The target is a bacterial toxin of the BrnT family.

Target sequence: MKIESFVWDDKNIEHISHHGVNPDEAEEIFISKYFLLKTRQDRYMAFGKTFAGRYLIVVFEFLESARGIQVITARDMDEKEKKLYRRKLKL

Starting binder: MELSEEQLELAGRVFRRRLRRILERARNRYLAGYGELAARISEDGGDEEAVEEAMRYLDSIYDKMSPEDRELYRRARALYELYKRARAARLQ

Every structure and effect reported here comes from computer prediction rather than measurement.

Round 1 makes the replacements L3M/R75K, in the binder's opening loop and fourth helix. The starting design has no reliable placement on the target, so neither residue has known partners. Is the pair worth keeping?

Result: No, predicted binding declines. The variant cannot be placed reliably either, leaving no contacts to explain the drop.

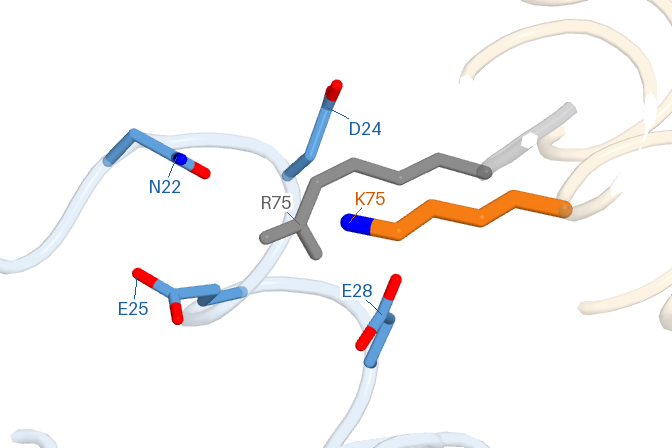
R75K near target D24, E25 and E28, with the old side chain gray, the new one orange and target residues blue. The close-ups each come from a single predicted structure, whose polar contacts are dashed; a bond that most other predictions lack is treated as absent in the text.

Round 2 tries M1W/R18Y, at the tip and first helix of the same unplaced parent sequence. Does the binder attach better?

Result: Yes, it is predicted to attach better, and both replacements carry forward. Binder Y18 rests against target D24 and hydrogen-bonds to E28, while W1 finds no lasting partner. The tyrosine looks the likelier contributor, but neither is tested alone.

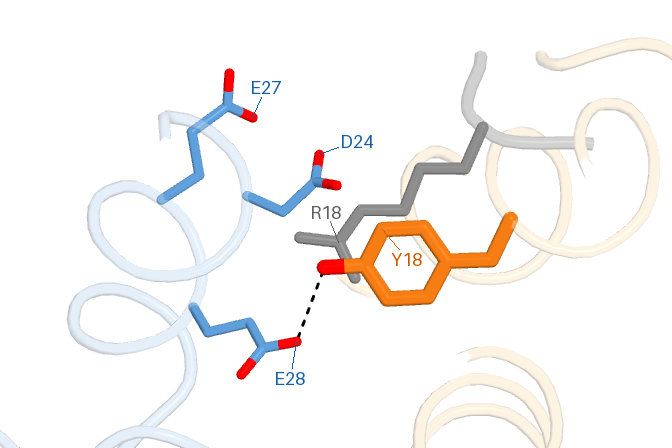
R18Y with target D24, E27 and E28.

Round 3 makes E24L, at a first-helix binder position with no consistent target contact. Is binding tighter or looser?

Result: Neither; modelled binding is about the same, and the parent sequence stays. Binder W1 now meets target I31, but the leucine itself engages nothing, which probably explains the indifference.

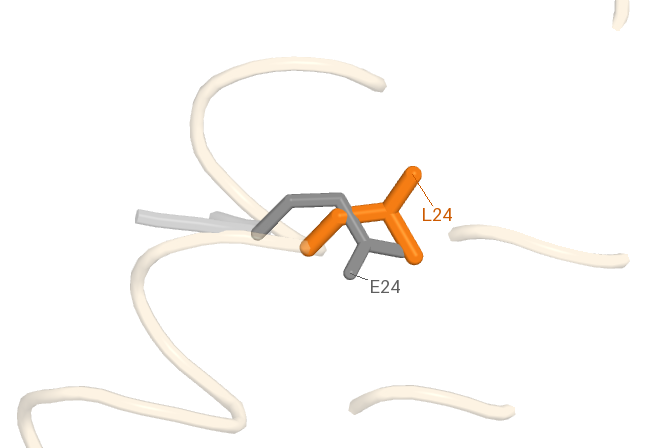
E24L, with no target residue close enough to draw.

In round 4, R75F replaces a fourth-helix arginine that forms a salt bridge with target E28. Is it worth adopting?

Result: Yes, predicted binding improves, and F75 joins the parent sequence. The ring lies against target F51 and A52. Binder V14 and Y18 also reach F51, and W1 reaches I31. Burying this hydrophobic patch seems to be worth more than the lost charge pair.

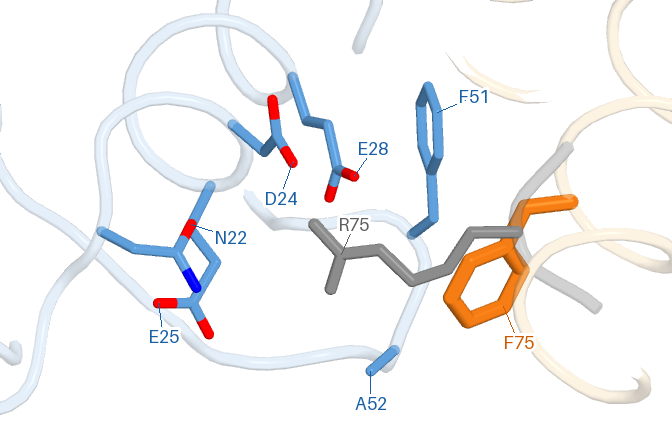
R75F with target E28, F51 and A52.

Round 5 tests R13M in the first helix, where the binder's arginine leans against target E4. Does the variant attach better?

Result: No, it is expected to attach less well. Methionine only grazes E4. A long, positively charged hydrogen-bond donor probably suits this acidic spot better than a nonpolar chain.

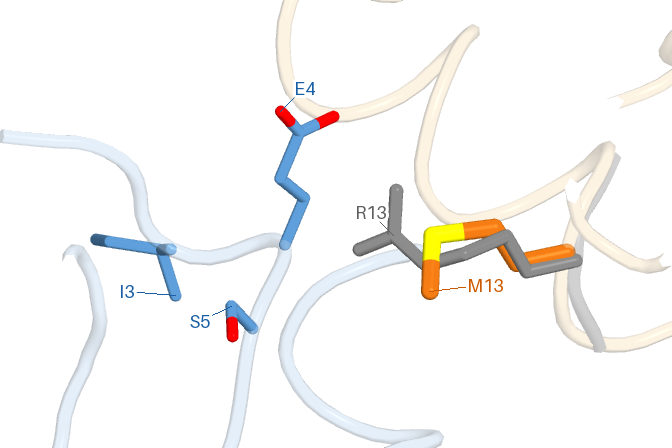
R13M with target I3, E4 and S5.

Round 6 brings R17Y/R21Y to the same helix. Binder R17 forms salt bridges with target D24 and E27, and R21 with D24. Is the hold tighter or looser?

Result: Much looser, by prediction. The binder shifts to another pose, with Y17 hydrogen-bonding to target H19 and touching target R75, and Y21 against H15 and H19. Neutral rings cannot form salt bridges, which may be what held the helix at the acidic patch.

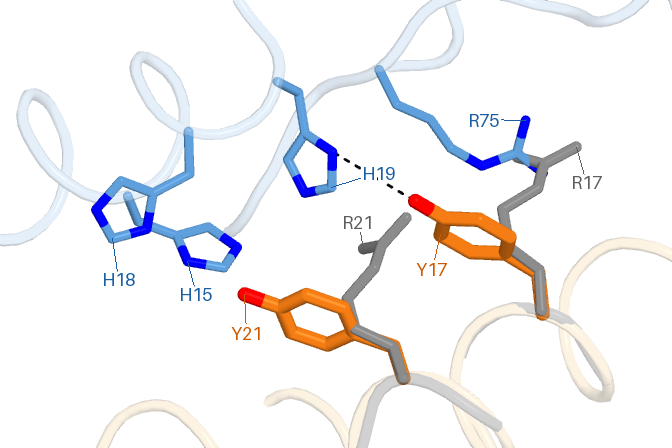
R17Y/R21Y with target H15, H19 and R75, the old binder laid onto the new pose.

Round 7 tries R13Y, putting a ring in place of the binder arginine beside target E4. Is this one worth keeping?

Result: No, computed binding declines sharply, and the binder has no dependable placement. Like methionine, tyrosine removes the charge, and its rigid bulk may fit poorly too.

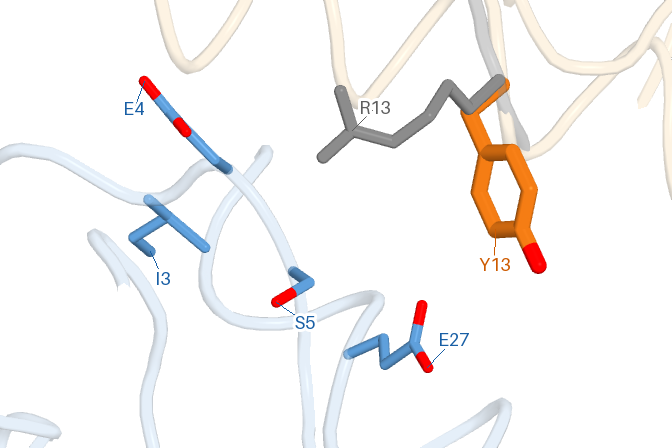
R13Y with target I3, E4, S5 and E27, the variant laid onto the earlier design's pose.

Round 8 combines Q7M/V14I/L79F. Binder Q7 hydrogen-bonds to the backbone of target F30 and S32, while V14 and L79, from the first and fourth helices, both touch I31 and F51. Does attachment improve?

Result: No, predicted attachment is far weaker, with no trustworthy pose. Methionine cannot reproduce glutamine's hydrogen bonds, and the two larger side chains may crowd the hydrophobic patch. Their effects cannot be separated.

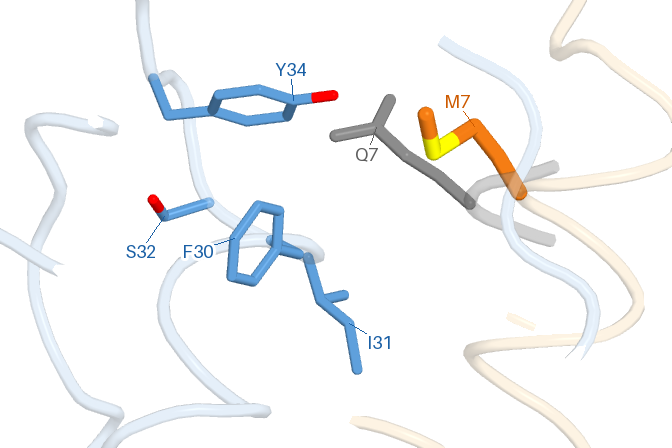
Q7M with target F30, I31 and S32, the variant laid onto the earlier design's pose.

Round 9 makes W1Y/L3A/R21M. Binder W1 lies across target I31, S32 and K33, L3 brushes I31, and R21 pairs with D24. Does the variant bind more tightly or more loosely?

Result: Far more loosely in the prediction, which no longer settles on a placement. Shrinking the loop residues and removing a salt bridge could each contribute.

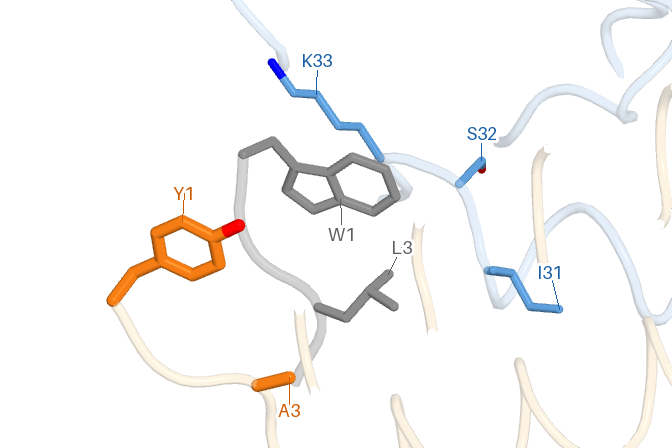
W1Y/L3A with target I31, S32 and K33, the variant laid onto the earlier design's pose.

Round 10 tests L10E/R21K/F75N. Binder L10, in the first helix, nestles among target F6, F30 and I31; R21 pairs with D24; and F75 covers F51 and A52. Should these be adopted?

Result: No, modelled binding falls steeply and the pose becomes uncertain. Putting polar groups at two hydrophobic contacts is a plausible cause, though the lysine may also play a part.

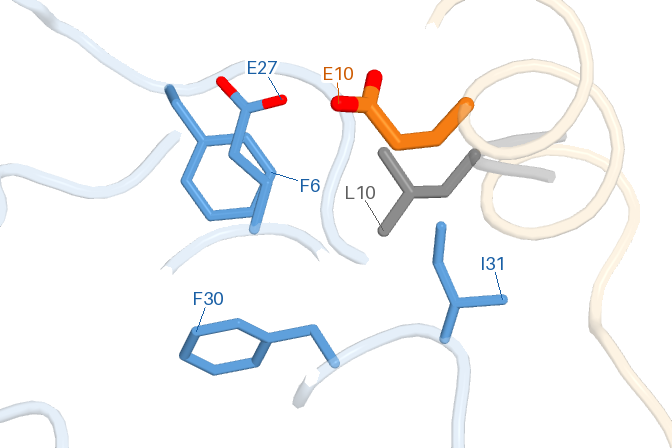
L10E with target F6, F30 and I31.

Round 11 tries W1M/R13K/F75R. In the parent sequence, W1 touches target I31 through K33, R13 touches E4, and F75 touches F51 and A52. Does the binder attach better?

Result: No, it is predicted to attach far less well. Binder M1 has no lasting contact, and K13 only skims E4 despite keeping the charge. Binder R75 regains its salt bridge to E28 and L82 reaches F51, but V14 and Y18 lose F51. This largely reverses round 4, consistent with the ring organizing that cluster, although the other replacements may share the cost.

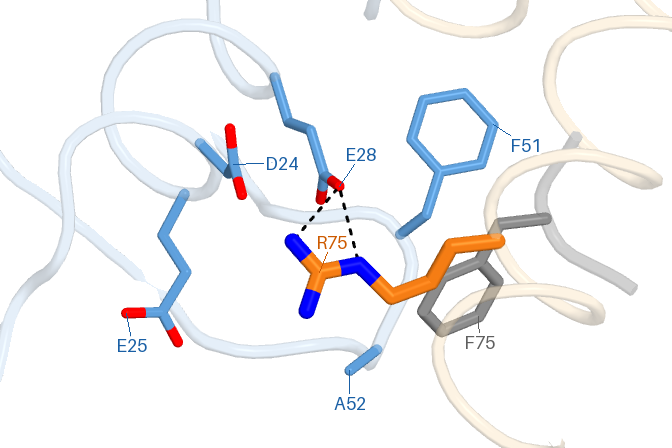
F75R with target E28, F51 and A52.

Round 12 makes V14I/Y18R/E36A. Binder V14 touches target I31 and F51, Y18 lies against D24 and F51 and hydrogen-bonds to E28, and E36, in the second helix, has no regular partner. Is binding tighter or looser?

Result: Much looser, as computed. Binder R18 forms salt bridges with D24 and E28 and a hydrogen bond to the D24 backbone, but I14 only brushes F6, E27 and I31, and A36 stays unengaged. Binder W1 loses I31, L10 loses F30, and R17 loses its bridge to D24. The new charge pairs apparently cannot make up for the disturbed fit around them.

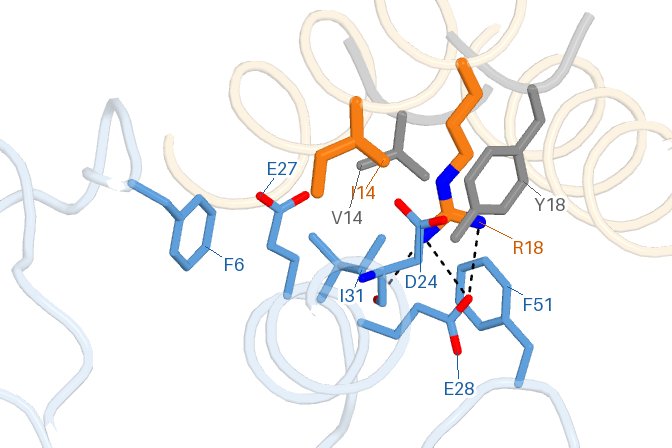
Y18R/V14I with target D24, E28, I31 and F51.

Round 13 tests W1Y/L3H/R17Y, changing the binder's loop residues near target I31 and the arginine that bridges to D24 and E27. Are they worth keeping?

Result: No, predicted binding declines. In a different pose, binder Y1 is unengaged, H3 touches target L37 and hydrogen-bonds to the K38 backbone, and Y17 meets target R75. Both variants containing R17Y relocate, suggesting that the arginine helps set the pose.

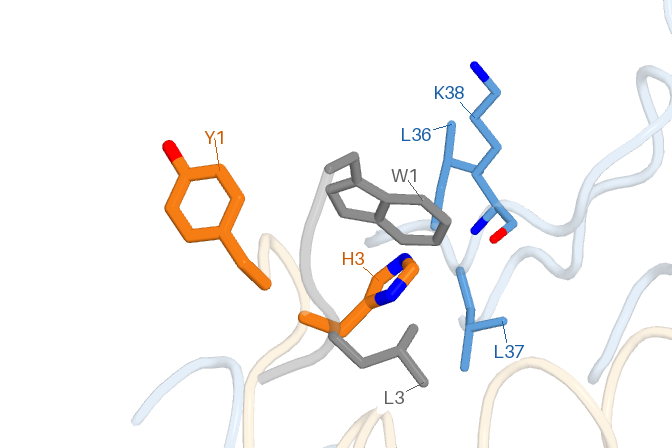
W1Y/L3H with target L36, L37 and K38, the old binder laid onto the new pose.

Round 14 combines Y34R/A78T/L79A. Binder Y34, in a loop, and A78, in the fourth helix, make no consistent contact, while L79 touches target I31 and F51. Does the binder attach better?

Result: Yes, it is predicted to attach far better, and all three enter the parent sequence. Binder T78 and A79 both meet F51, while R34 stays off the interface. Binder L3 settles against I31, as W1 leaves I31 and V14 leaves F51. A smaller residue at 79 may let the helix sit more snugly, which would fit the loss with L79F in round 8, but no replacement here is isolated.

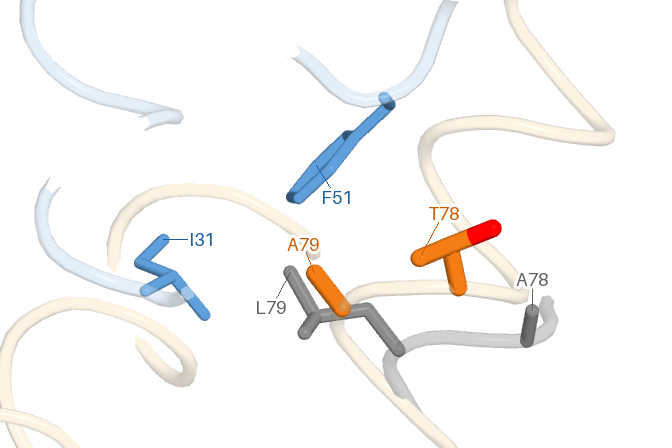
L79A/A78T with target I31 and F51.

Round 15 tries Y18D/F75L. Both of these binder rings touch target F51; Y18 also contacts D24 and E28, and F75 contacts A52. Is the hold tighter or looser?

Result: Far looser in the model, with no reliable pose. Aspartate brings negative charge to an acidic patch, and leucine offers less surface than phenylalanine. Either could be responsible.

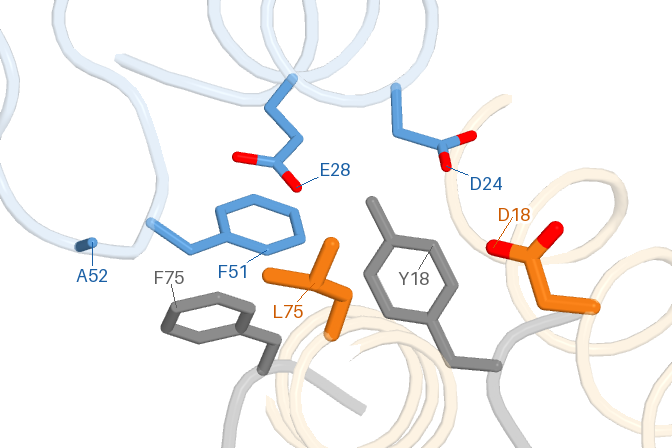
F75L/Y18D with target D24, E28, F51 and A52.

Round 16 makes R87K/L91A near the end of the binder's fourth helix, where neither residue regularly meets the target. Is the pair worth adopting?

Result: Not especially; predicted binding barely changes, and the parent sequence stays. The new side chains also remain out of contact, the likely reason they matter so little.

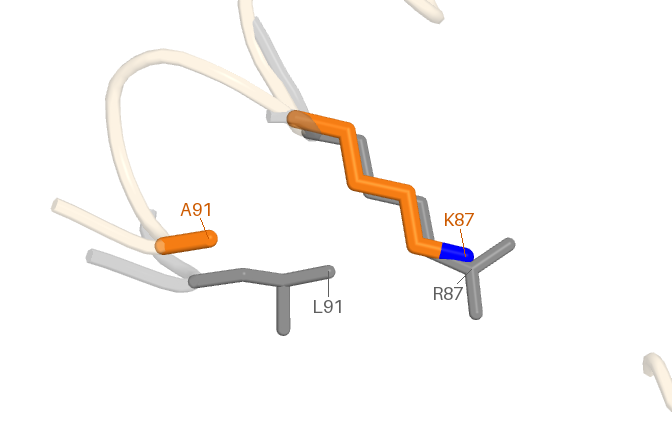
R87K/L91A, with no target residue close enough to draw.

Round 17 tests E6R in the first helix, where the binder's glutamate lightly brushes target M1, K2 and I3. Does attachment improve?

Result: No, it is expected to be far weaker. Binder R6 lies against target I3 and E4, but Q7 loses its hydrogen bond to the S32 backbone. The longer side chain may nudge the helix, or the reversed charge may sit poorly near target K2; the contacts do not settle which.

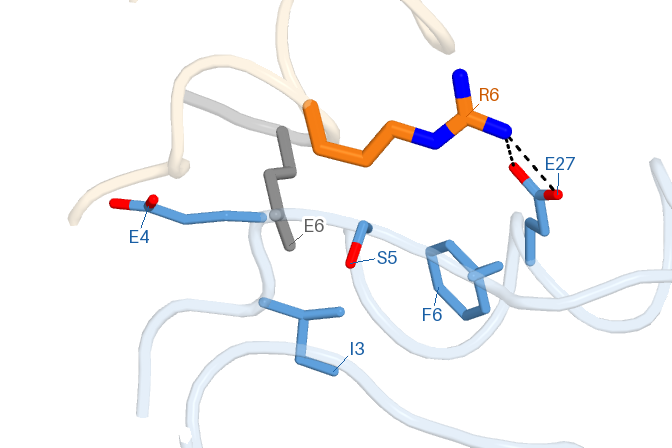
E6R with target I3, E4 and S5, the old binder laid onto the new pose.

The best design overall comes from round 14 and carries M1W/R18Y/Y34R/R75F/A78T/L79A. It has a confidently modelled interface and is predicted to bind far better than the start.

Final binder: WELSEEQLELAGRVFRRYLRRILERARNRYLAGRGELAARISEDGGDEEAVEEAMRYLDSIYDKMSPEDRELYRFARTAYELYKRARAARLQ

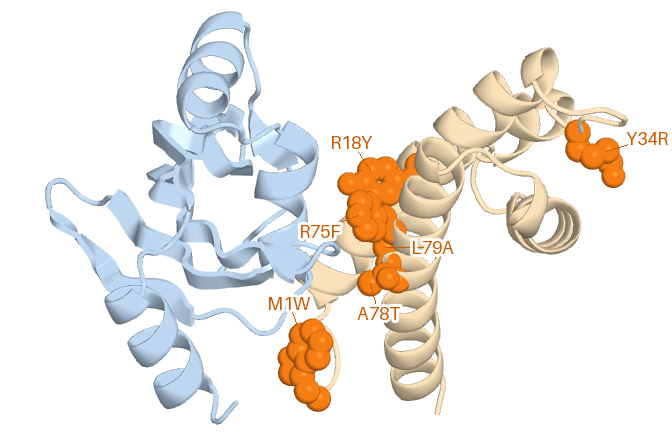
The final complex, with the target pale blue, the binder pale orange and side chains that differ from the start as orange spheres.

The predictions favor a binder that covers this target's hydrophobic surface and pairs with the acidic residues beside it. Nonpolar binder residues L3, L10, A11 and V14 gather around target I31, with L10 also reaching F6 and F30 and W1 lying alongside on S32 and K33. Target F51 is best served by an aromatic ring at binder position 75, supported by small side chains at 78 and 79. Tyrosine at 18 links the two kinds of surface, touching F51 while hydrogen-bonding to E28.

On the polar side, the predictions favor binder arginines at 17 and 21 for target D24 and E27. They also favor Q7, which hydrogen-bonds to the F30 and S32 backbone, and R13, which in the final design does the same to the backbone of E4.

The clearest things to avoid are arginine at binder positions 6 and 75, and methionine or tyrosine at 13. On the weaker evidence of combined replacements, the predictions also disfavor polar groups at 10, extra bulk at 14 and 79, charge at 18, and loss of the arginines at 17 and 21. An added salt bridge is not expected to pay when it costs hydrophobic contact with target I31 and F51.